Engineer: The target is ribosome maturation factor RimM from Muribaculaceae: MIKASELTAIGAIIKPHGVKGEMVINLRDDRIDIERTECIVMDIDGIYVPFFIENVRQKGRESYIIAIEGITSDTAAAEFNGKTVYALREHMAEMTDESDDGFYASDLIGFKAVKPDGTAIGVIDGIEDSTINVLAIIHADNDRTVYMPLADEFITDIDPDRQIITFDAPDGIESL

The starting binder is a nanobody, numbered sequentially along its chain: EVQLVESGGGLVQAGGSLRLSCVASGIIVEISFLAWYRQPPGNERDWVATIGPRRSMVADSVKGRFTVSRDNAKNTLYLQMNSLEPEDTATYYCWDAQYQIWGQGTLVTVSS

Computed backbone of the complex, before any changes:
Amino acid sequence: MIKASELTAIGAIIKPHGVKGEMVINLRDDRIDIERTECIVMDIDGIYVPFFIENVRQKGRESYIIAIEGITSDTAAAEFNGKTVYALREHMAEMTDESDDGFYASDLIGFKAVKPDGTAIGVIDGIEDSTINVLAIIHADNDRTVYMPLADEFITDIDPDRQIITFDAPDGIESL
Amino acid sequence: EVQLVESGGGLVQAGGSLRLSCVASGIIVEISFLAWYRQPPGNERDWVATIGPRRSMVADSVKGRFTVSRDNAKNTLYLQMNSLEPEDTATYYCWDAQYQIWGQGTLVTVSS
């Protein structure tokens, strides 16, 4: 069984392209290379199913045309319209440029989250990525849970040696 | 017109082997995306294996024990199940992605 906890959302199917089963996919960012993974995963009637990408070509900055093995008509392709596309978490490093100093969301589990003045928010104990808007699940004091968006505009520093991440986020996001 | 029919289920002792068949009509197995699922008694259906024209994959829980394959001349999908465990007891279904159809299922019972 593929479980939701094994998956991260990477994009969505938009519409069929042509009549031979190709589809337009939007990826959540332009660093994702879906040709480098063994499969993509979609929810079919409540069951996560891996699918194999046959080919990919770029259509826009984060927009691509894909062919899925065994999907060969526009009628079949249309059944996928609007579906969230997932990747297995274990395959994410293969799909992104890991030679640079980039951090993946799962690498942040165990990090101490702080504000810019050093005030503790809590410890990241999970990642919520069932949508393309990825959130850090922060265990704060008094057993409170804070959901913090993992967005570049909110993250001001990552210190991997100390395992500290600094969030400068608008008021209200952290007041759950 | 499009139909999938599973067979080969039955009662087997733990550690034994069984091969399931899924005979297809109205689709060509060689070029299809097909899958095996299973539904344990009282539980939700879950994914077991996927096979496309060029690639296949099995769930981690059965890796090394189950193999998915096909015979294009017979238009038939197979699931070879080795080293069966009581936890493999389920109704097994095949599924086609193009038409999104299910077979009727075949029951596998693994006894201790």
């Amino acid at each position: 069984m593929i479980k939701a906890s094994e998956l991260t959302a990477i994009g969505a199917i938009i519409k069929p392209h042509g009549v031979k089963g190709e589809m337009v996919i939007n990826l959540r960012d332009d660093r994702i290379d879906i040709e480098r993974t063994e499969c993509i995963v979609m929810d079919i009637d409540g069951i996560y199913v891996p699918f194999f990408i046959e080919n990919v070509r770029q259509k826009g900055r984060e927009s691509y045309i894909i062919a899925i093995e065994g999907i060969t008509s526009d009628t079949a392709a249309a059944e996928f319209n609007g579906k969230t596309v997932y990747a297995l978490r274990e395959h994410m490093a293969e799909m992104t440029d890991e030679s640079d100093d980039g951090f993946y969301a799962s690498d942040l589990i165990g990090f101490k989250a702080v504000k810019p003045d050093g005030t503790a928010i809590g410890v990241i104990d999970g990642i919520e990525d069932s949508t393309i808007n990825v959130l850090a699940i922060i265990h704060a004091d008094n057993d409170r849970t804070v959901y913090m968006p993992l967005a570049d505009e909110f993250i001001t520093d990552i210190d991997p040696d100390r395992q500290i991440i600094t969030f400068d986020a608008p008021d209200g996001i952290e007041s759950l | 017109e499009v139909q999938l029919v599973e067979s080969g289920g039955g009662l087997v002792q733990a550690g034994g082997s069984l091969r399931l068949s899924c005979v297809a009509s109205g689709i060509i197995v060689e070029i299809s995306f097909l899958a095996w699922y299973r539904q344990p008694p009282g539980n939700e259906r879950d994914w077991v294996a996927t096979i496309g024209p060029r690639r296949s994959m099995v769930a981690d829980s059965v890796k090394g024990r189950f193999t998915v394959s096909r015979d294009n001349a017979k238009n038939t999908l197979y699931l070879q199940m080795n080293s069966l465990e009581p936890e493999d007891t389920a109704t097994y279904y095949c599924w086609d992605a193009q038409y999104q159809i299910w077979g009727q299922g075949t029951l596998v019972t693994v006894s201790s």

How does it sit?

Analyst: All structures and outcomes here are computational predictions, not measurements. The binder covers the target's strands: framework Y37 lies against target I47 and V49, W47 against target I2 and P50, and M57 of CDR2 against target C39, P50 and F52. Binder R54 and R55 both form salt bridges with target E69. F33 of CDR1 and W95 of CDR3 meet target F51, while binder Q98 hydrogen-bonds to target T72.

Engineer: That is our reference until a variant beats it. Should R55I be avoided?

Analyst: Yes, predicted binding drops sharply. Binder R55 rests on target F52, hydrogen-bonds to the backbone of target I53 and pairs with target E69. Isoleucine's side chain can provide neither polar interaction, which may be why the variant has no reliable pose.

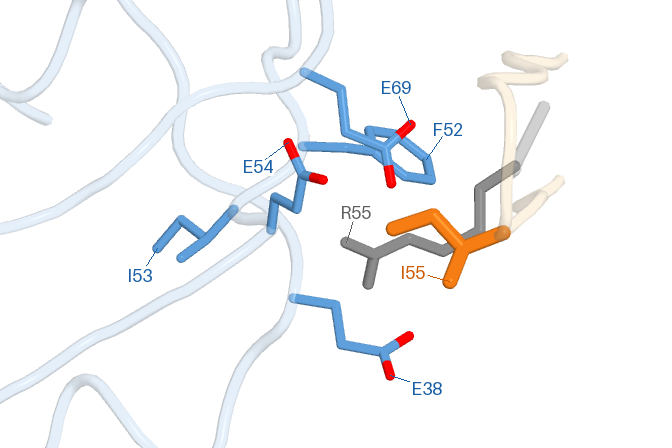
Binder edit R55I, with the old side chain gray, the new one orange and target residues, including F52, I53 and E69, blue. Throughout, dashed lines are the polar contacts of just the one model drawn; some don't hold up in repeat predictions, and the text doesn't count them.

Engineer: True or false: M57N strengthens binding to the target.

Analyst: False; modelled binding gets much weaker, and the binder cannot be placed with confidence. Methionine spans the nonpolar patch of target C39, P50 and F52. Asparagine is probably too short and polar to cover it.

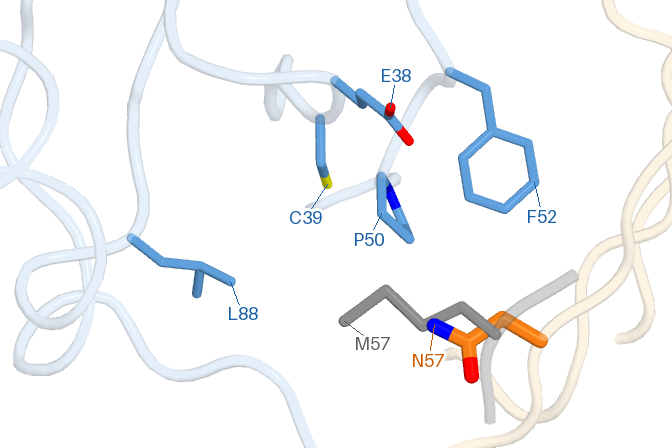
Binder edit M57N beside target C39, P50 and F52.

Engineer: How is the thermodynamic favourability of binding affected by M57N/A97E?

Analyst: It is predicted to fall steeply, again without a dependable pose. Binder A97, in CDR3, only grazes target F51 and I71. Glutamate might be uncomfortable by those nonpolar groups, but M57N alone already does comparable harm, so the effect of A97E is unknown.

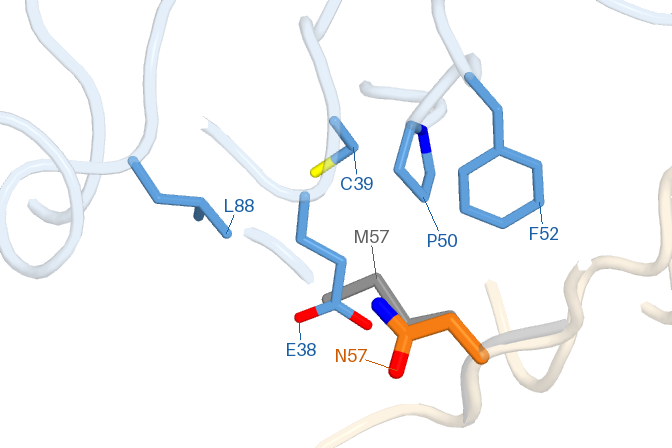
Binder edit M57N near target C39, P50 and F52, with the variant laid onto the earlier design's pose.

Engineer: True or false: with R55Y, the binder no longer binds as well as the reference.

Analyst: True, it is expected to bind far less well, and its placement is uncertain. A ring could in principle lie against target F52, but it cannot form a salt bridge with target E69. Together with R55I, this suggests that nonpolar bulk is no substitute for arginine's charge and hydrogen bonding.

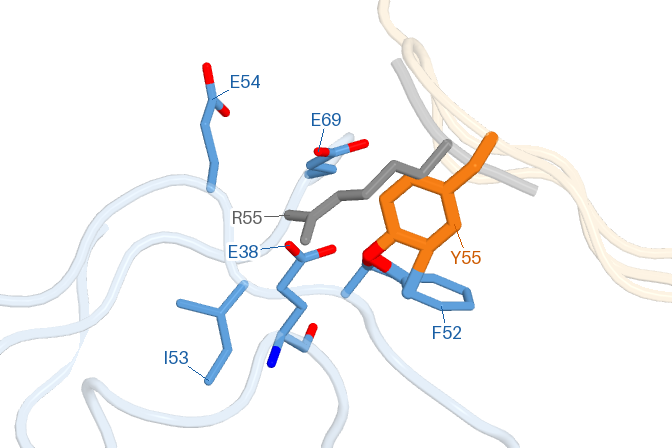
Binder edit R55Y beside target F52, I53 and E69.

Engineer: Should F33Y/S56Q/Q100R be avoided?

Analyst: No, it greatly boosts predicted binding and becomes the reference. Binder F33 touches target V49, F51 and G70; in a shifted pose, Y33 lies against target F51, F52 and E69 and hydrogen-bonds to the backbones of the last two. In CDR3, binder Q100 rests on target E79, whereas R100 meets target I44 and forms a salt bridge with target D45. Binder position 56 only brushes target F52 either way, and the framework's contacts around target M1 rearrange. The added hydroxyl and charge are both plausible contributors, but no edit is isolated.

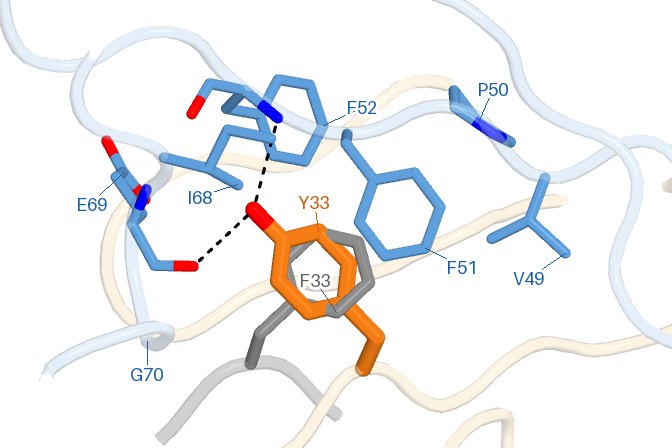
Binder edit F33Y among target V49, F51, F52, E69 and G70.

Engineer: True or false: Q98E strengthens binding.

Analyst: False; computed binding is essentially unchanged. In this pose, neither glutamine nor glutamate at binder position 98 keeps a lasting contact, so the new charge seems to have no partner. The edit is not kept.

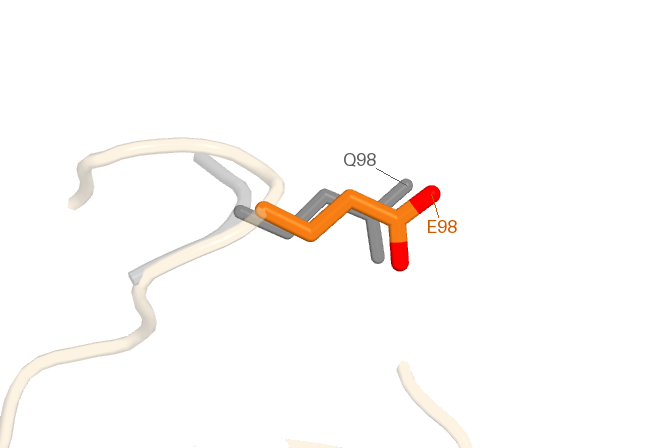
Binder edit Q98E, with no target residue near enough to be drawn.

Engineer: What does Y33S/G52N do to the favourability of binding?

Analyst: It goes down a long way in the prediction, and no trustworthy pose emerges. Serine lacks the ring and reach that let binder Y33 cover target F51 and bond to the nearby backbone. Binder G52, in CDR2, hardly meets target F52, and asparagine might crowd that spot. Either edit could be responsible.

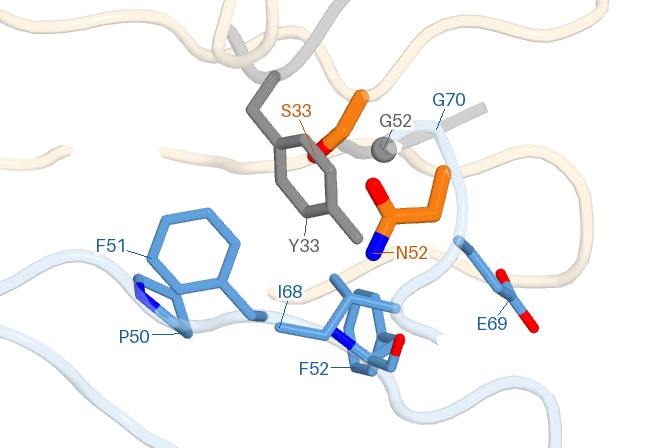
Binder edits Y33S/G52N near target F51, F52 and E69.

Engineer: True or false: with T50V, the binder falls short of the reference.

Analyst: True, predicted binding is much weaker. Binder T50, in CDR2, sits against target P50. Valine, similar in shape but lacking the hydroxyl, keeps that contact and adds target F52, while binder Y37, R55 and M57 also gain interactions. The contacts don't explain this loss.

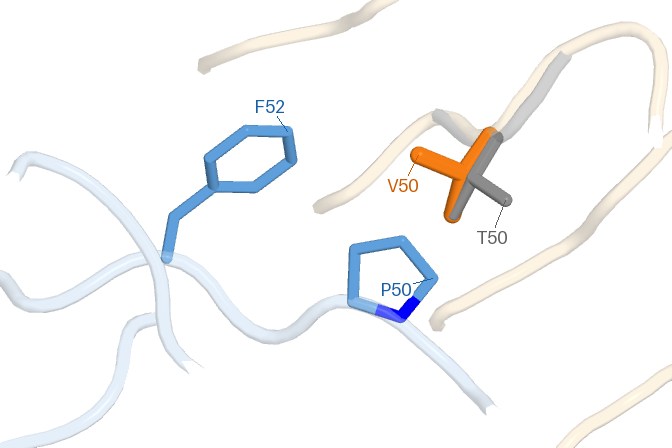
Binder edit T50V beside target P50 and F52.

Engineer: Should G52S be avoided?

Analyst: No, modelled binding improves, and this becomes the reference. Where glycine only skims target F52, serine fits against target F52 and E69 and hydrogen-bonds to the latter, apparently filling a small gap. The pose shifts too: binder Y33 trades its backbone hydrogen bonds with target F52 and E69 for one with target P50, and binder Y37 regains target V49.

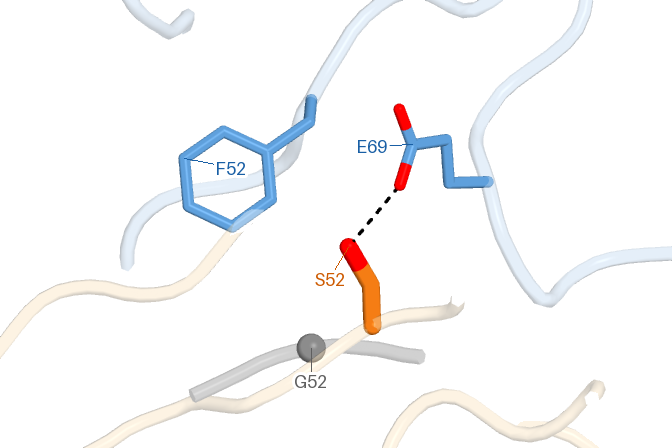
Binder edit G52S beside target F52 and E69.

Engineer: True or false: R54K/R55Y/A59G strengthens binding.

Analyst: False; binding is expected to be far weaker, with no convincing pose. Both CDR2 arginines that pair with target E69 are replaced, although lysine retains a positive charge. Binder A59 scarcely reaches target M1. R55Y is the natural suspect given its earlier result, but the other edits are not cleared.

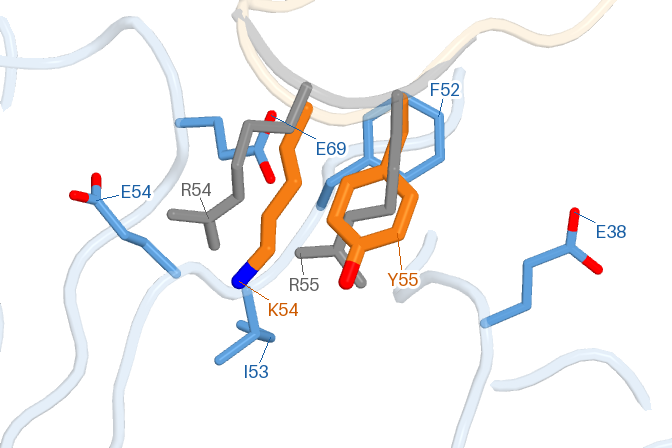
Binder edits R54K/R55Y near target F52, I53 and E69, with the variant laid onto the earlier design's pose.

Engineer: How does S52V affect the thermodynamic favourability of binding?

Analyst: It is computed to stay about the same, so the reference keeps serine. Valine still contacts target F52 and E69 but loses the hydrogen bond, while binder R54 gains packing against target E69. Filling the space may matter more than that bond, or the extra packing may compensate.

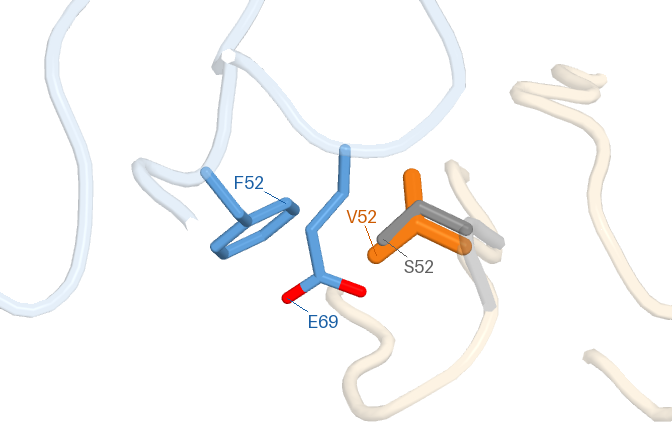
Binder edit S52V beside target F52 and E69.

Engineer: True or false: with R54Q, the binder no longer matches the reference.

Analyst: True, it is predicted to bind much less well. Glutamine preserves the hydrogen bond from the binder's backbone to target E69 but gives up the salt bridge, which points to the charge as important. Elsewhere, binder R45 gains contact with target I47, and binder Q98 loses its packing against target T72.

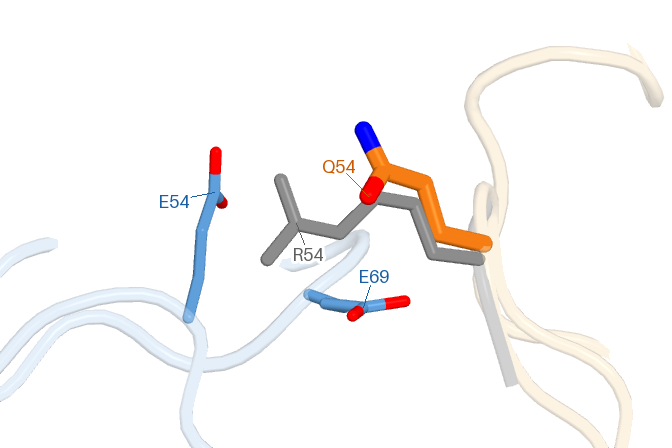
Binder edit R54Q near target E54 and E69.

Engineer: Should I31K/Q98E be avoided?

Analyst: No, it raises predicted binding, and both edits enter the reference. In the current pose, binder Q98 again touches target T72 and A76, hydrogen-bonding to the threonine's backbone and side chain. Glutamate keeps all that and adds both kinds of bond to target S73; a carboxylate suits a loop offering backbone amides and hydroxyls. Binder R45 also picks up target I47. The changed pose may explain why Q98E is neutral earlier. Still, I31K in CDR1 could contribute, even though that position only grazes target G70 before and after.

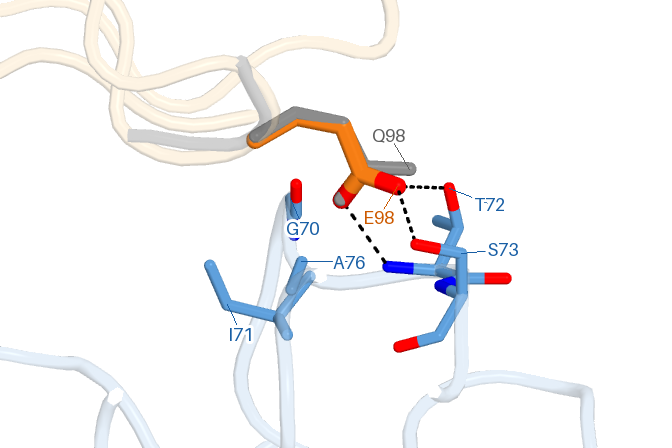
Binder edit Q98E beside target T72, S73 and A76.

Engineer: True or false: A97S strengthens binding.

Analyst: False; computed binding weakens greatly. Alanine lightly touches target I71, and serine holds no consistent contact. Binder E98 loses its bond to the backbone of target T72 and binder W47 loses target V49, although binder Y33 gains contacts. The hydroxyl may disturb CDR3, but the contacts hardly account for so large a drop.

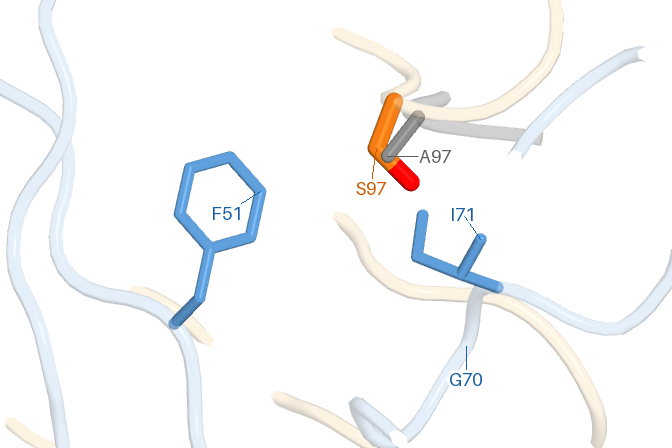
Binder edit A97S near target F51, G70 and I71.

Engineer: How does the favourability of binding respond to R54N/E98L?

Analyst: It is predicted to drop steeply. Binder N54 touches and hydrogen-bonds to target E69, but without a salt bridge. Binder L98 leans on target I71 and gives up the bonds to target T72 and S73. Contacts at binder Y33 rearrange as well. The lost positive charge echoes R54Q, so leucine's share is unclear.

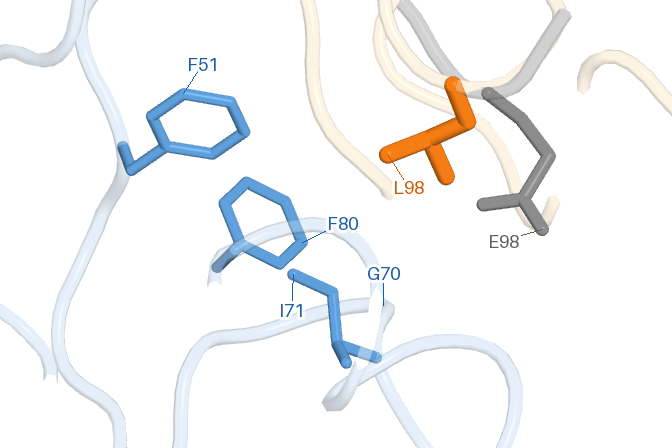
Binder edit E98L near target F51, I71 and F80, with the old binder laid onto the new pose.

Engineer: Which design is best overall?

Analyst: The one carrying I31K/F33Y/G52S/S56Q/Q98E/Q100R: EVQLVESGGGLVQAGGSLRLSCVASGIIVEKSYLAWYRQPPGNERDWVATISPRRQMVADSVKGRFTVSRDNAKNTLYLQMNSLEPEDTATYYCWDAEYRIWGQGTLVTVSS

It is predicted to bind far better than the start, with a confidently modelled interface.

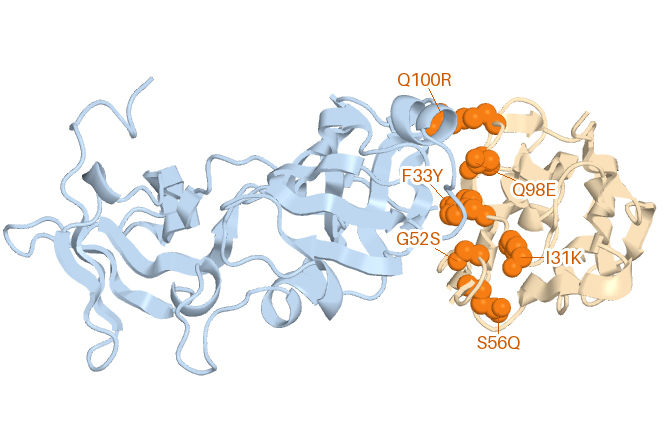
The final complex, with the target pale blue, the binder pale orange and side chains that differ from the start as orange spheres.

Engineer: What does this target want from a binder?

Analyst: The predictions favor arginines at binder positions 54 and 55 around target E69, methionine at binder 57 over target C39, P50 and F52, and a compact serine or valine at binder 52. Aromatic framework residues Y37 and W47 cover the neighbouring nonpolar surface.

With support only from combined edits, they also favor binder Y33, whose ring meets target F51 while its hydroxyl can reach the backbone, and binder E98, provided the pose brings it to target T72 and S73. Binder R100 ends up against target E79, so its earlier salt bridge is not a fixed feature.

On the binder, the predictions argue against removing either CDR2 arginine's charge, putting a short polar residue at 57, or assuming that T50V and A97S are harmless because they look conservative.